A binder at this site on a bacterial RNA-binding S4 domain-containing protein faces a mixed chemical problem. Glutamates lie among aliphatic and aromatic side chains across helices and loops, so covering the nonpolar surface also means accommodating charged groups that are costly to strip of water.

Target sequence: MIELQQFLKIVLNVSGGEAKHIIQEGLVYVNGVVETHRSRKLALEDEVEVNLEEVAGQKYRVSDFIEAQ

Starting nanobody (VHH): QVQLVESGGALVQPGGSLRLSCAASGFISSIFYMRWYRQAPGKEREWVAGIWVRSSFKSYEDSVEGRFTISRDDARNTVYLQMNSLKPEDTAVYYCAALVRISRYLNENYWGQGTQVTVSS

The predicted pose of the binder on its target:
Amino acid sequence: MIELQQFLKIVLNVSGGEAKHIIQEGLVYVNGVVETHRSRKLALEDEVEVNLEEVAGQKYRVSDFIEAQ
Amino acid sequence: QVQLVESGGALVQPGGSLRLSCAASGFISSIFYMRWYRQAPGKEREWVAGIWVRSSFKSYEDSVEGRFTISRDDARNTVYLQMNSLKPEDTAVYYCAALVRISRYLNENYWGQGTQVTVSS
């Protein structure tokens, strides 16, 4: 299972440090609930959102980016 | 389609200050996130600071927080890095990067050529 920090690196095309800070600032939601732990493991059915105006309204479904195993 | 030009790199003494600039040109309307990276000799390139264009959210790598300040001049499409209390370990080539939205789910990074910062006694 992919961790939230690694997932954000992929979908936003940013570094791990950048993803960590976005998560720790409380800007990231998993299934509509804020997640501040960067090691949160994601299921394929999970949806991730980032509360930044630049990506507002974009829902990142894990299965759209990560192959089933 | 996006060009980034860094400037302001110099040789300074420990404890000194520098201000780096990164001017963006070309198809700049799709830039949504700008930041600075650096690469010291023999090390991997590392993220330093970033600013999200519309939200103005700023973030810093732990070792520079409190010493470096990122800022942006919307009118000139220019991002700055004010570096204070410089240390020898801040010696690196500093790169500007812009994250550009290509499509709804596709973002690309554009990089400048780098500017050398050297901190030595």

Nothing here is measured in a laboratory: the structures are predicted, and each outcome is a computed judgment of the modelled interface. Residues are numbered sequentially along each chain, without an antibody numbering scheme.

## Candidate 1: Y33T and R35S

Together, the CDR1 substitutions Y33T and R35S are predicted to stabilize the complex, and this candidate becomes the current lead. Y33 originally rests against target V14 and hydrogen-bonds to target E18, with which R35 forms a salt bridge. Both smaller replacements only graze E18. Binder W52 gains a hydrogen bond to that glutamate, and W47 and F57 extend their packing, while Y37 and N109 lose hydrogen bonds. Less bulk may let the aromatic residues settle closer, but neither substitution can be credited alone.

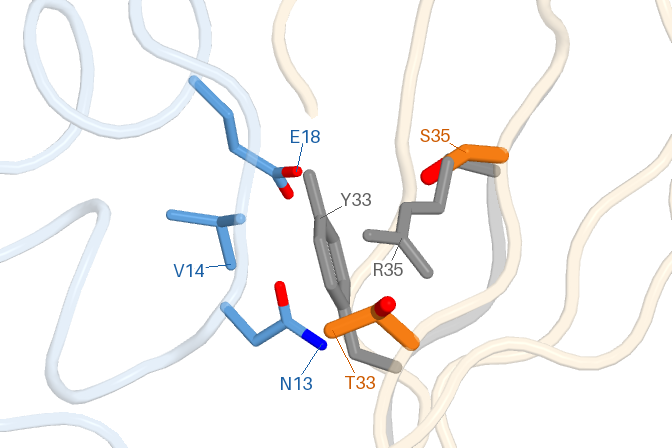
Y33T and R35S beside target N13, V14 and E18, with old side chains gray, new ones orange and target residues blue. Only one of the repeated predictions is pictured each time, with dashes for its possible hydrogen bonds; the text counts only contacts that most of the models share.

## Candidate 2: F32R

With F32R in CDR1, predicted affinity is lower. Phenylalanine lies against target E54, whereas arginine only brushes it and target L12, V55 and Y60. No salt bridge forms, and binder R101 loses its hydrogen bond to the E54 backbone. Despite the nearby acid, this position seems to prefer nonpolar packing.

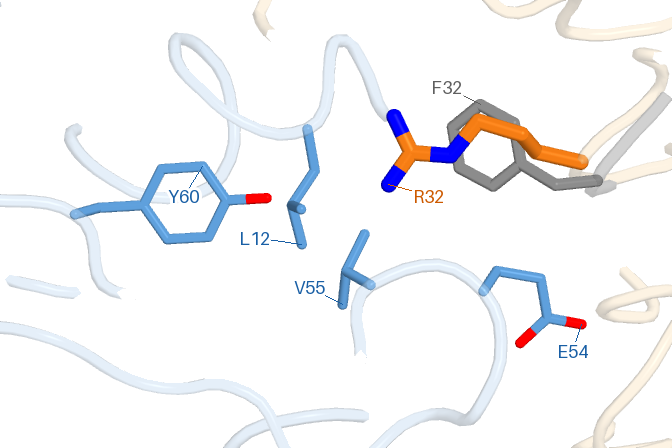
F32R with target L12, E54, V55 and Y60.

## Candidate 3: W52L

W52L in CDR2 is predicted to destabilize the complex severely. The tryptophan spans target L12, I22, L52, E54 and V55 and hydrogen-bonds to E18. With leucine, the binder cannot be placed reliably. Hydrophobicity alone appears insufficient, since leucine has neither the indole's breadth nor its hydrogen-bond donor.

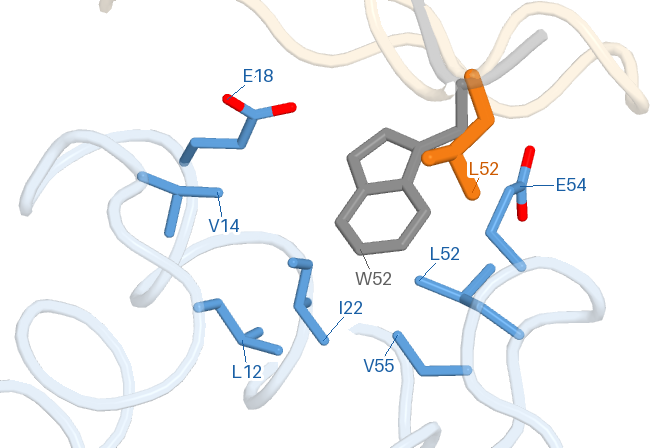
W52L laid onto the current lead's pose, near target E18, I22, L52 and E54.

## Candidate 4: L99Y

Predicted binding is greatly reduced by L99Y in CDR3. Leucine sits against target N13, which tyrosine scarcely contacts. Binder R101 trades the backbone of target E54 for that of V11, and binder R104 engages target K59 and D64. Meanwhile, binder Y105 leaves target Y60, and binder N107 loses its bond to target L12. The larger ring may force a less favorable loop arrangement.

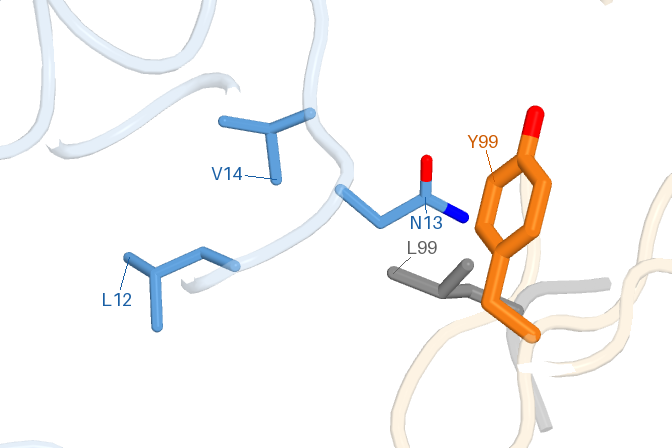
L99Y beside target L12, N13 and V14.

## Candidate 5: V53K

The CDR2 substitution V53K is predicted to be very harmful. The valine's backbone hydrogen-bonds to target E54, but lysine keeps no consistent contact. The binder shifts, separating its W47 and Y60 from target H21 and its F57 from target I22. Valine may support the loop shape that presents the backbone to the target.

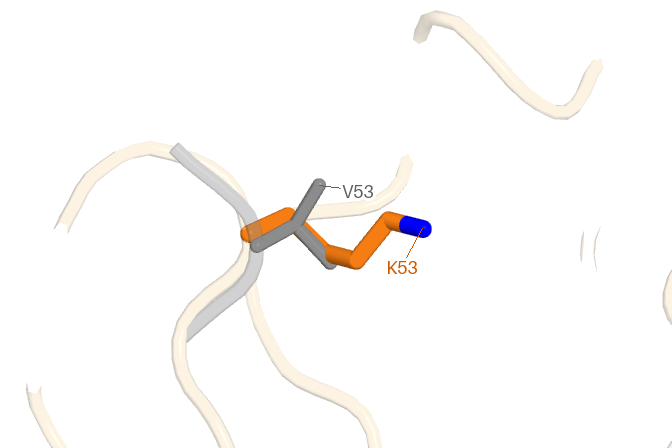
V53K with the old binder laid onto the new pose and no target residue close enough to draw.

## Candidate 6: F32M

Predicted affinity is higher with F32M, which is carried forward. Methionine preserves the packing against target E54, while binder W52 gains contact with target V14 and binder F57 loses contact with target H21. A flexible nonpolar chain may fit more easily than a rigid ring, although these small contact changes do not fully explain the gain.

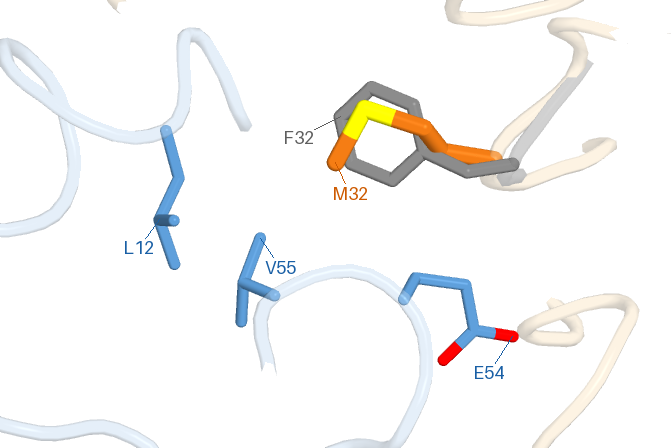
F32M with target L12, E54 and V55.

## Candidate 7: S55F

S55F in CDR2 sharply reduces predicted binding. Serine hydrogen-bonds to target E54 through both its backbone and its hydroxyl, and the phenylalanine variant yields no dependable model of the complex. The ring removes the hydroxyl and probably crowds a closely fitted loop.

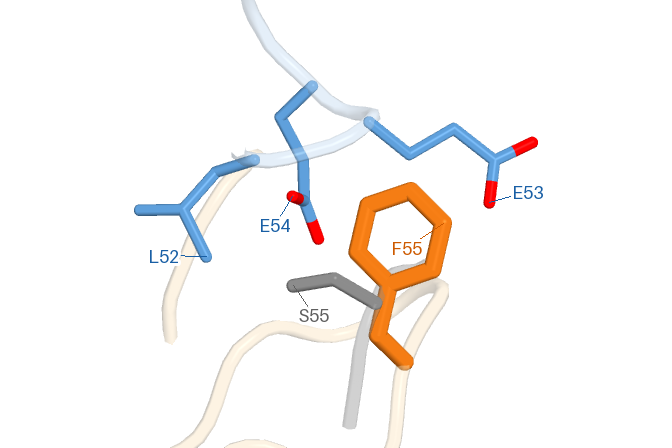
S55F laid onto the current lead's pose, beside target L52, E53 and E54.

## Candidate 8: W52N

With W52N, predicted affinity is far lower. In the current lead, the indole covers target V14, I22, L52 and E54 while bonding to E18. Asparagine could donate a hydrogen bond, yet the binder's placement becomes uncertain. Taken with W52L, this suggests a need for the large ring, which combines packing with polarity.

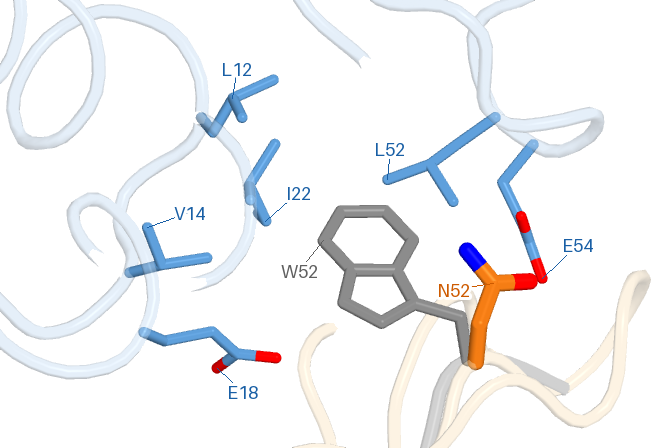
W52N laid onto the current lead's pose, near target V14, E18, I22, L52 and E54.

## Candidate 9: R54S

R54S in CDR2 is predicted to be harmless but brings no clear gain, so arginine stays. Both residues lie against target E53 and E54 and make a backbone hydrogen bond to E54. The contribution here seems to come mainly from the main chain, with little need for positive charge.

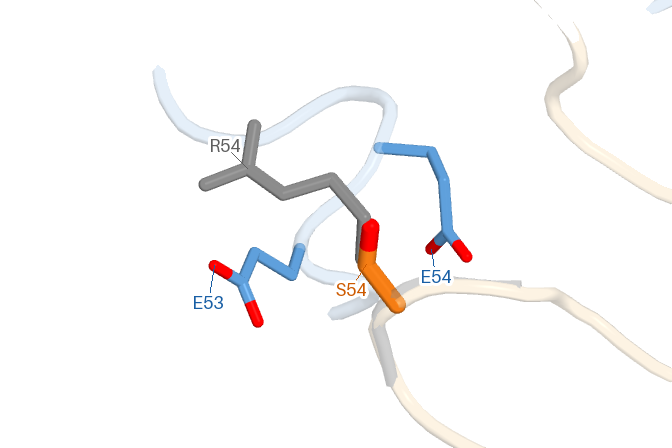
R54S beside target E53 and E54.

## Candidate 10: T33R

Predicted binding is improved by T33R, which joins the current lead. Where threonine hardly reaches target E18, arginine lies against it and forms a salt bridge. Binder S55 also gains contact with target L52. The benefit plausibly comes from giving E18 a cationic partner again, now from position 33 instead of 35.

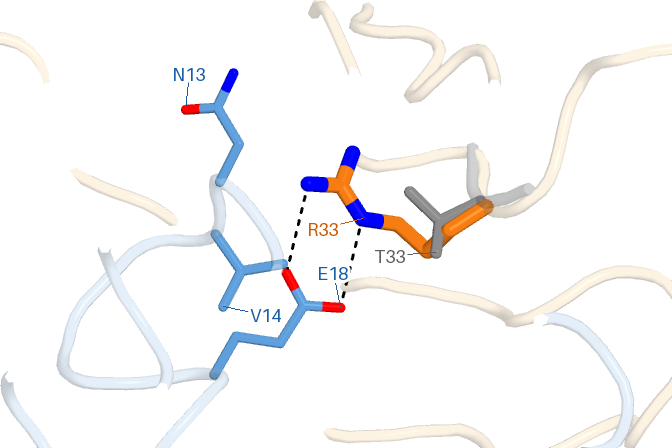
T33R with target N13, V14 and E18.

## Candidate 11: F57M

F57M in CDR2 is predicted to destabilize the complex. Phenylalanine covers target I22, E25, L27 and L52, whereas methionine only skims the aliphatic members of this patch. Binder Y37 picks up target S15 and E18, but W52 loses its bond to E18 and S55 its contact with target L52. A broad, flat side chain appears to fill the patch better.

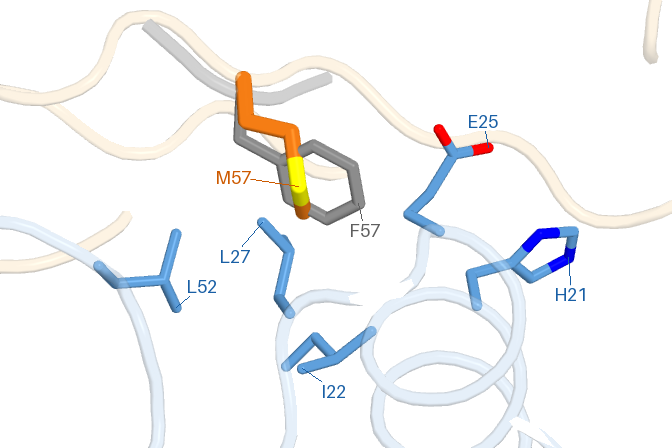
F57M among target I22, E25, L27 and L52.

## Candidate 12: Y105R

Y105R in CDR3 leaves predicted binding essentially unchanged and is not retained. Tyrosine's packing against target Q58, Y60 and F65 gives way to a salt bridge with target D64, and binder R101 loses its hydrogen bond to Q58. The new charge pair may roughly offset these losses.

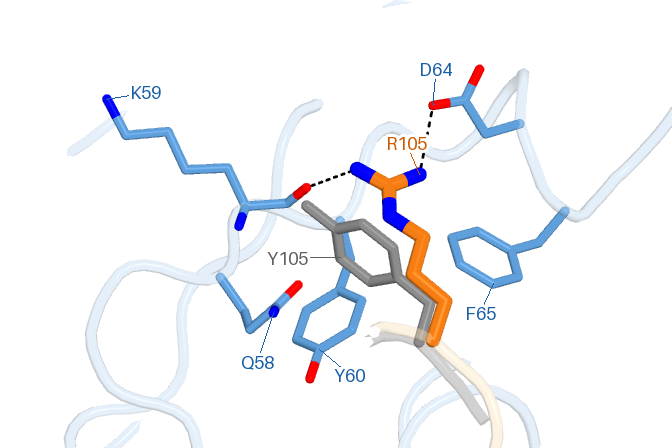
Y105R with target Q58, Y60, D64 and F65.

## Candidate 13: F57V

Predicted affinity is much lower with F57V. Of the patch covered by phenylalanine, valine reaches only target L52. Added packing by binder R33 against target V14 and binder W52 against target E18 does not compensate. The decline from phenylalanine through methionine to valine suggests that reach and surface area matter here.

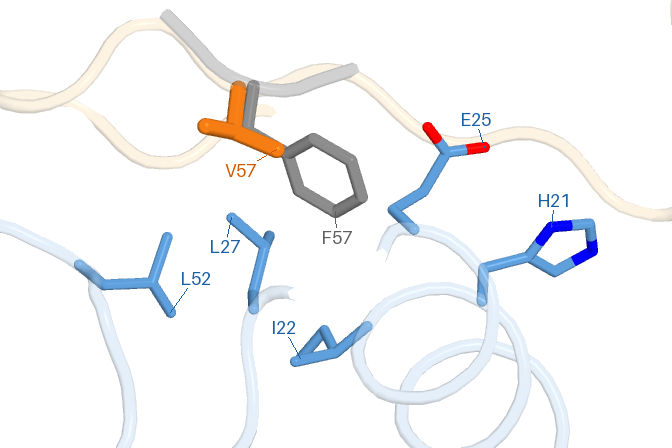
F57V among target I22, E25, L27 and L52.

## Candidate 14: S59T and R101Y

Combining S59T in CDR2 with R101Y in CDR3 is predicted to be harmful. Binder residue 59 leaves target H21 to hydrogen-bond with E18, against which binder R33 no longer packs. Tyrosine loses arginine's hydrogen bonds to target Q58 and the E54 backbone, keeping only a glancing contact with Q58. Binder Y105 and N107 gain hydrogen bonds, while R104 loses one. Either substitution, or both, could be responsible.

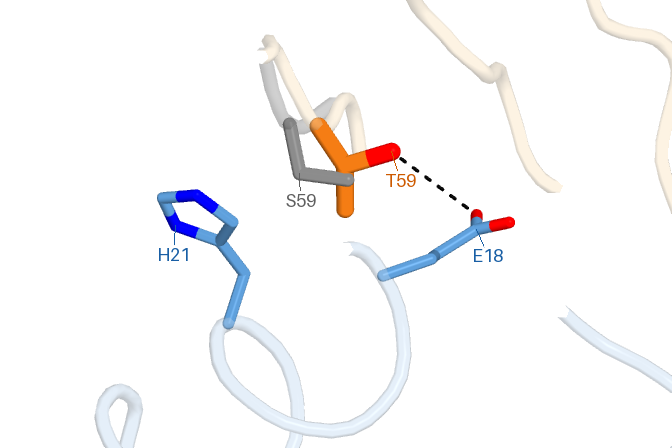
S59T beside target E18 and H21.

## Candidate 15: M32I and R101Q

The pair M32I and R101Q is predicted to be about neutral, and the current lead stands. Isoleucine maintains the packing against target E54, and glutamine keeps the hydrogen bond to its backbone. Bonds from binder residues 101 and 104 to target Q58 disappear, while binder Y105 gains one to the backbone of target K59. Preserving the E54 contacts may explain the tolerance, though opposing effects could also cancel.

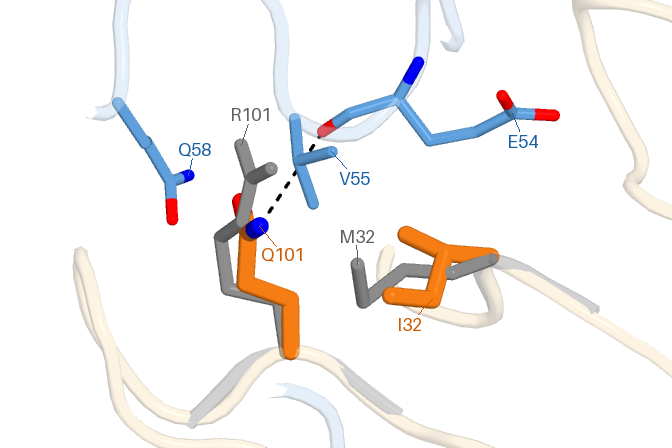
M32I and R101Q with target E54, V55 and Q58.

## Candidate 16: S55R

S55R lowers predicted affinity. Arginine still meets target L52 but gives up serine's contact with target E53 and its hydrogen bonds to E54. As with phenylalanine, bulk seems to disturb the local geometry, even when the charge complements the target.

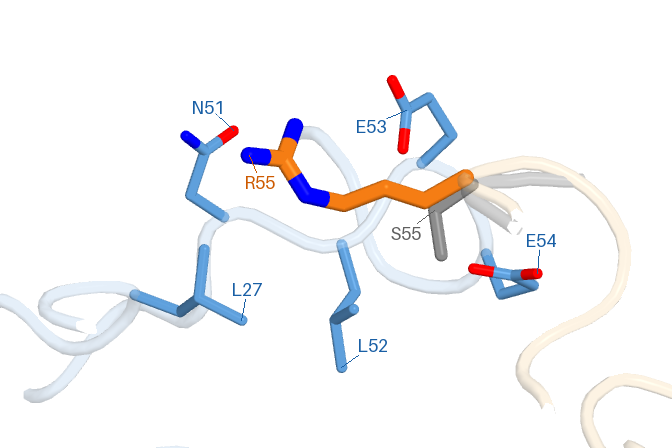
S55R beside target L52, E53 and E54.

## The resulting design

Candidate 10 is the best design overall, with predicted binding greatly improved over the start. It carries F32M, Y33R (by way of threonine) and R35S.

Final sequence: QVQLVESGGALVQPGGSLRLSCAASGFISSIMRMSWYRQAPGKEREWVAGIWVRSSFKSYEDSVEGRFTISRDDARNTVYLQMNSLKPEDTAVYYCAALVRISRYLNENYWGQGTQVTVSS

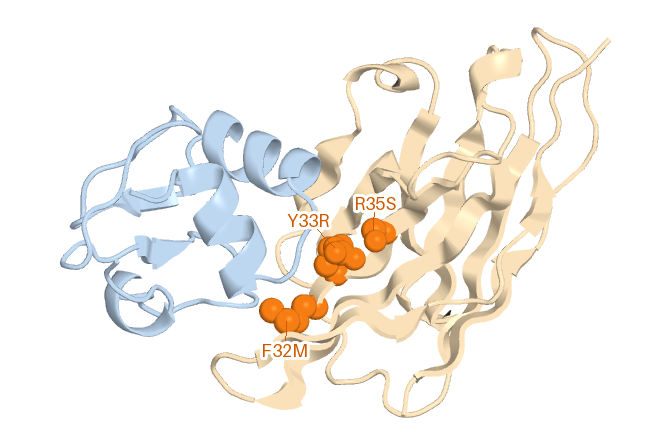
The whole final complex, with the target pale blue, the binder pale orange and side chains that differ from the start as orange spheres.

The predictions favor an interface built around large aromatic residues in CDR2. Binder W52 and F57 cover the nonpolar surface around target I22 and L52, with W52 also bonding to target E18. Between them, binder residues 53 to 55 hold target E54 through backbone hydrogen bonds, with valine preferred at 53, a small hydroxyl side chain at 55, and arginine or serine acceptable at 54. In CDR1, the favored combination is a nonpolar residue such as methionine at 32 and an arginine at 33 paired with target E18, alongside serine at 35.

In CDR3, leucine is preferred to tyrosine at 99, a donor to the target E54 backbone appears useful at 101, and 105 accepts either aromatic packing or a salt bridge. Binder framework residues W47, Y60 and D62 meet the helix around target H21, but their preferences are untested. The predictions argue against shrinking binder residues 52 or 57, enlarging 55, or placing positive charge at 32, 53 or 55 merely because a target glutamate is near.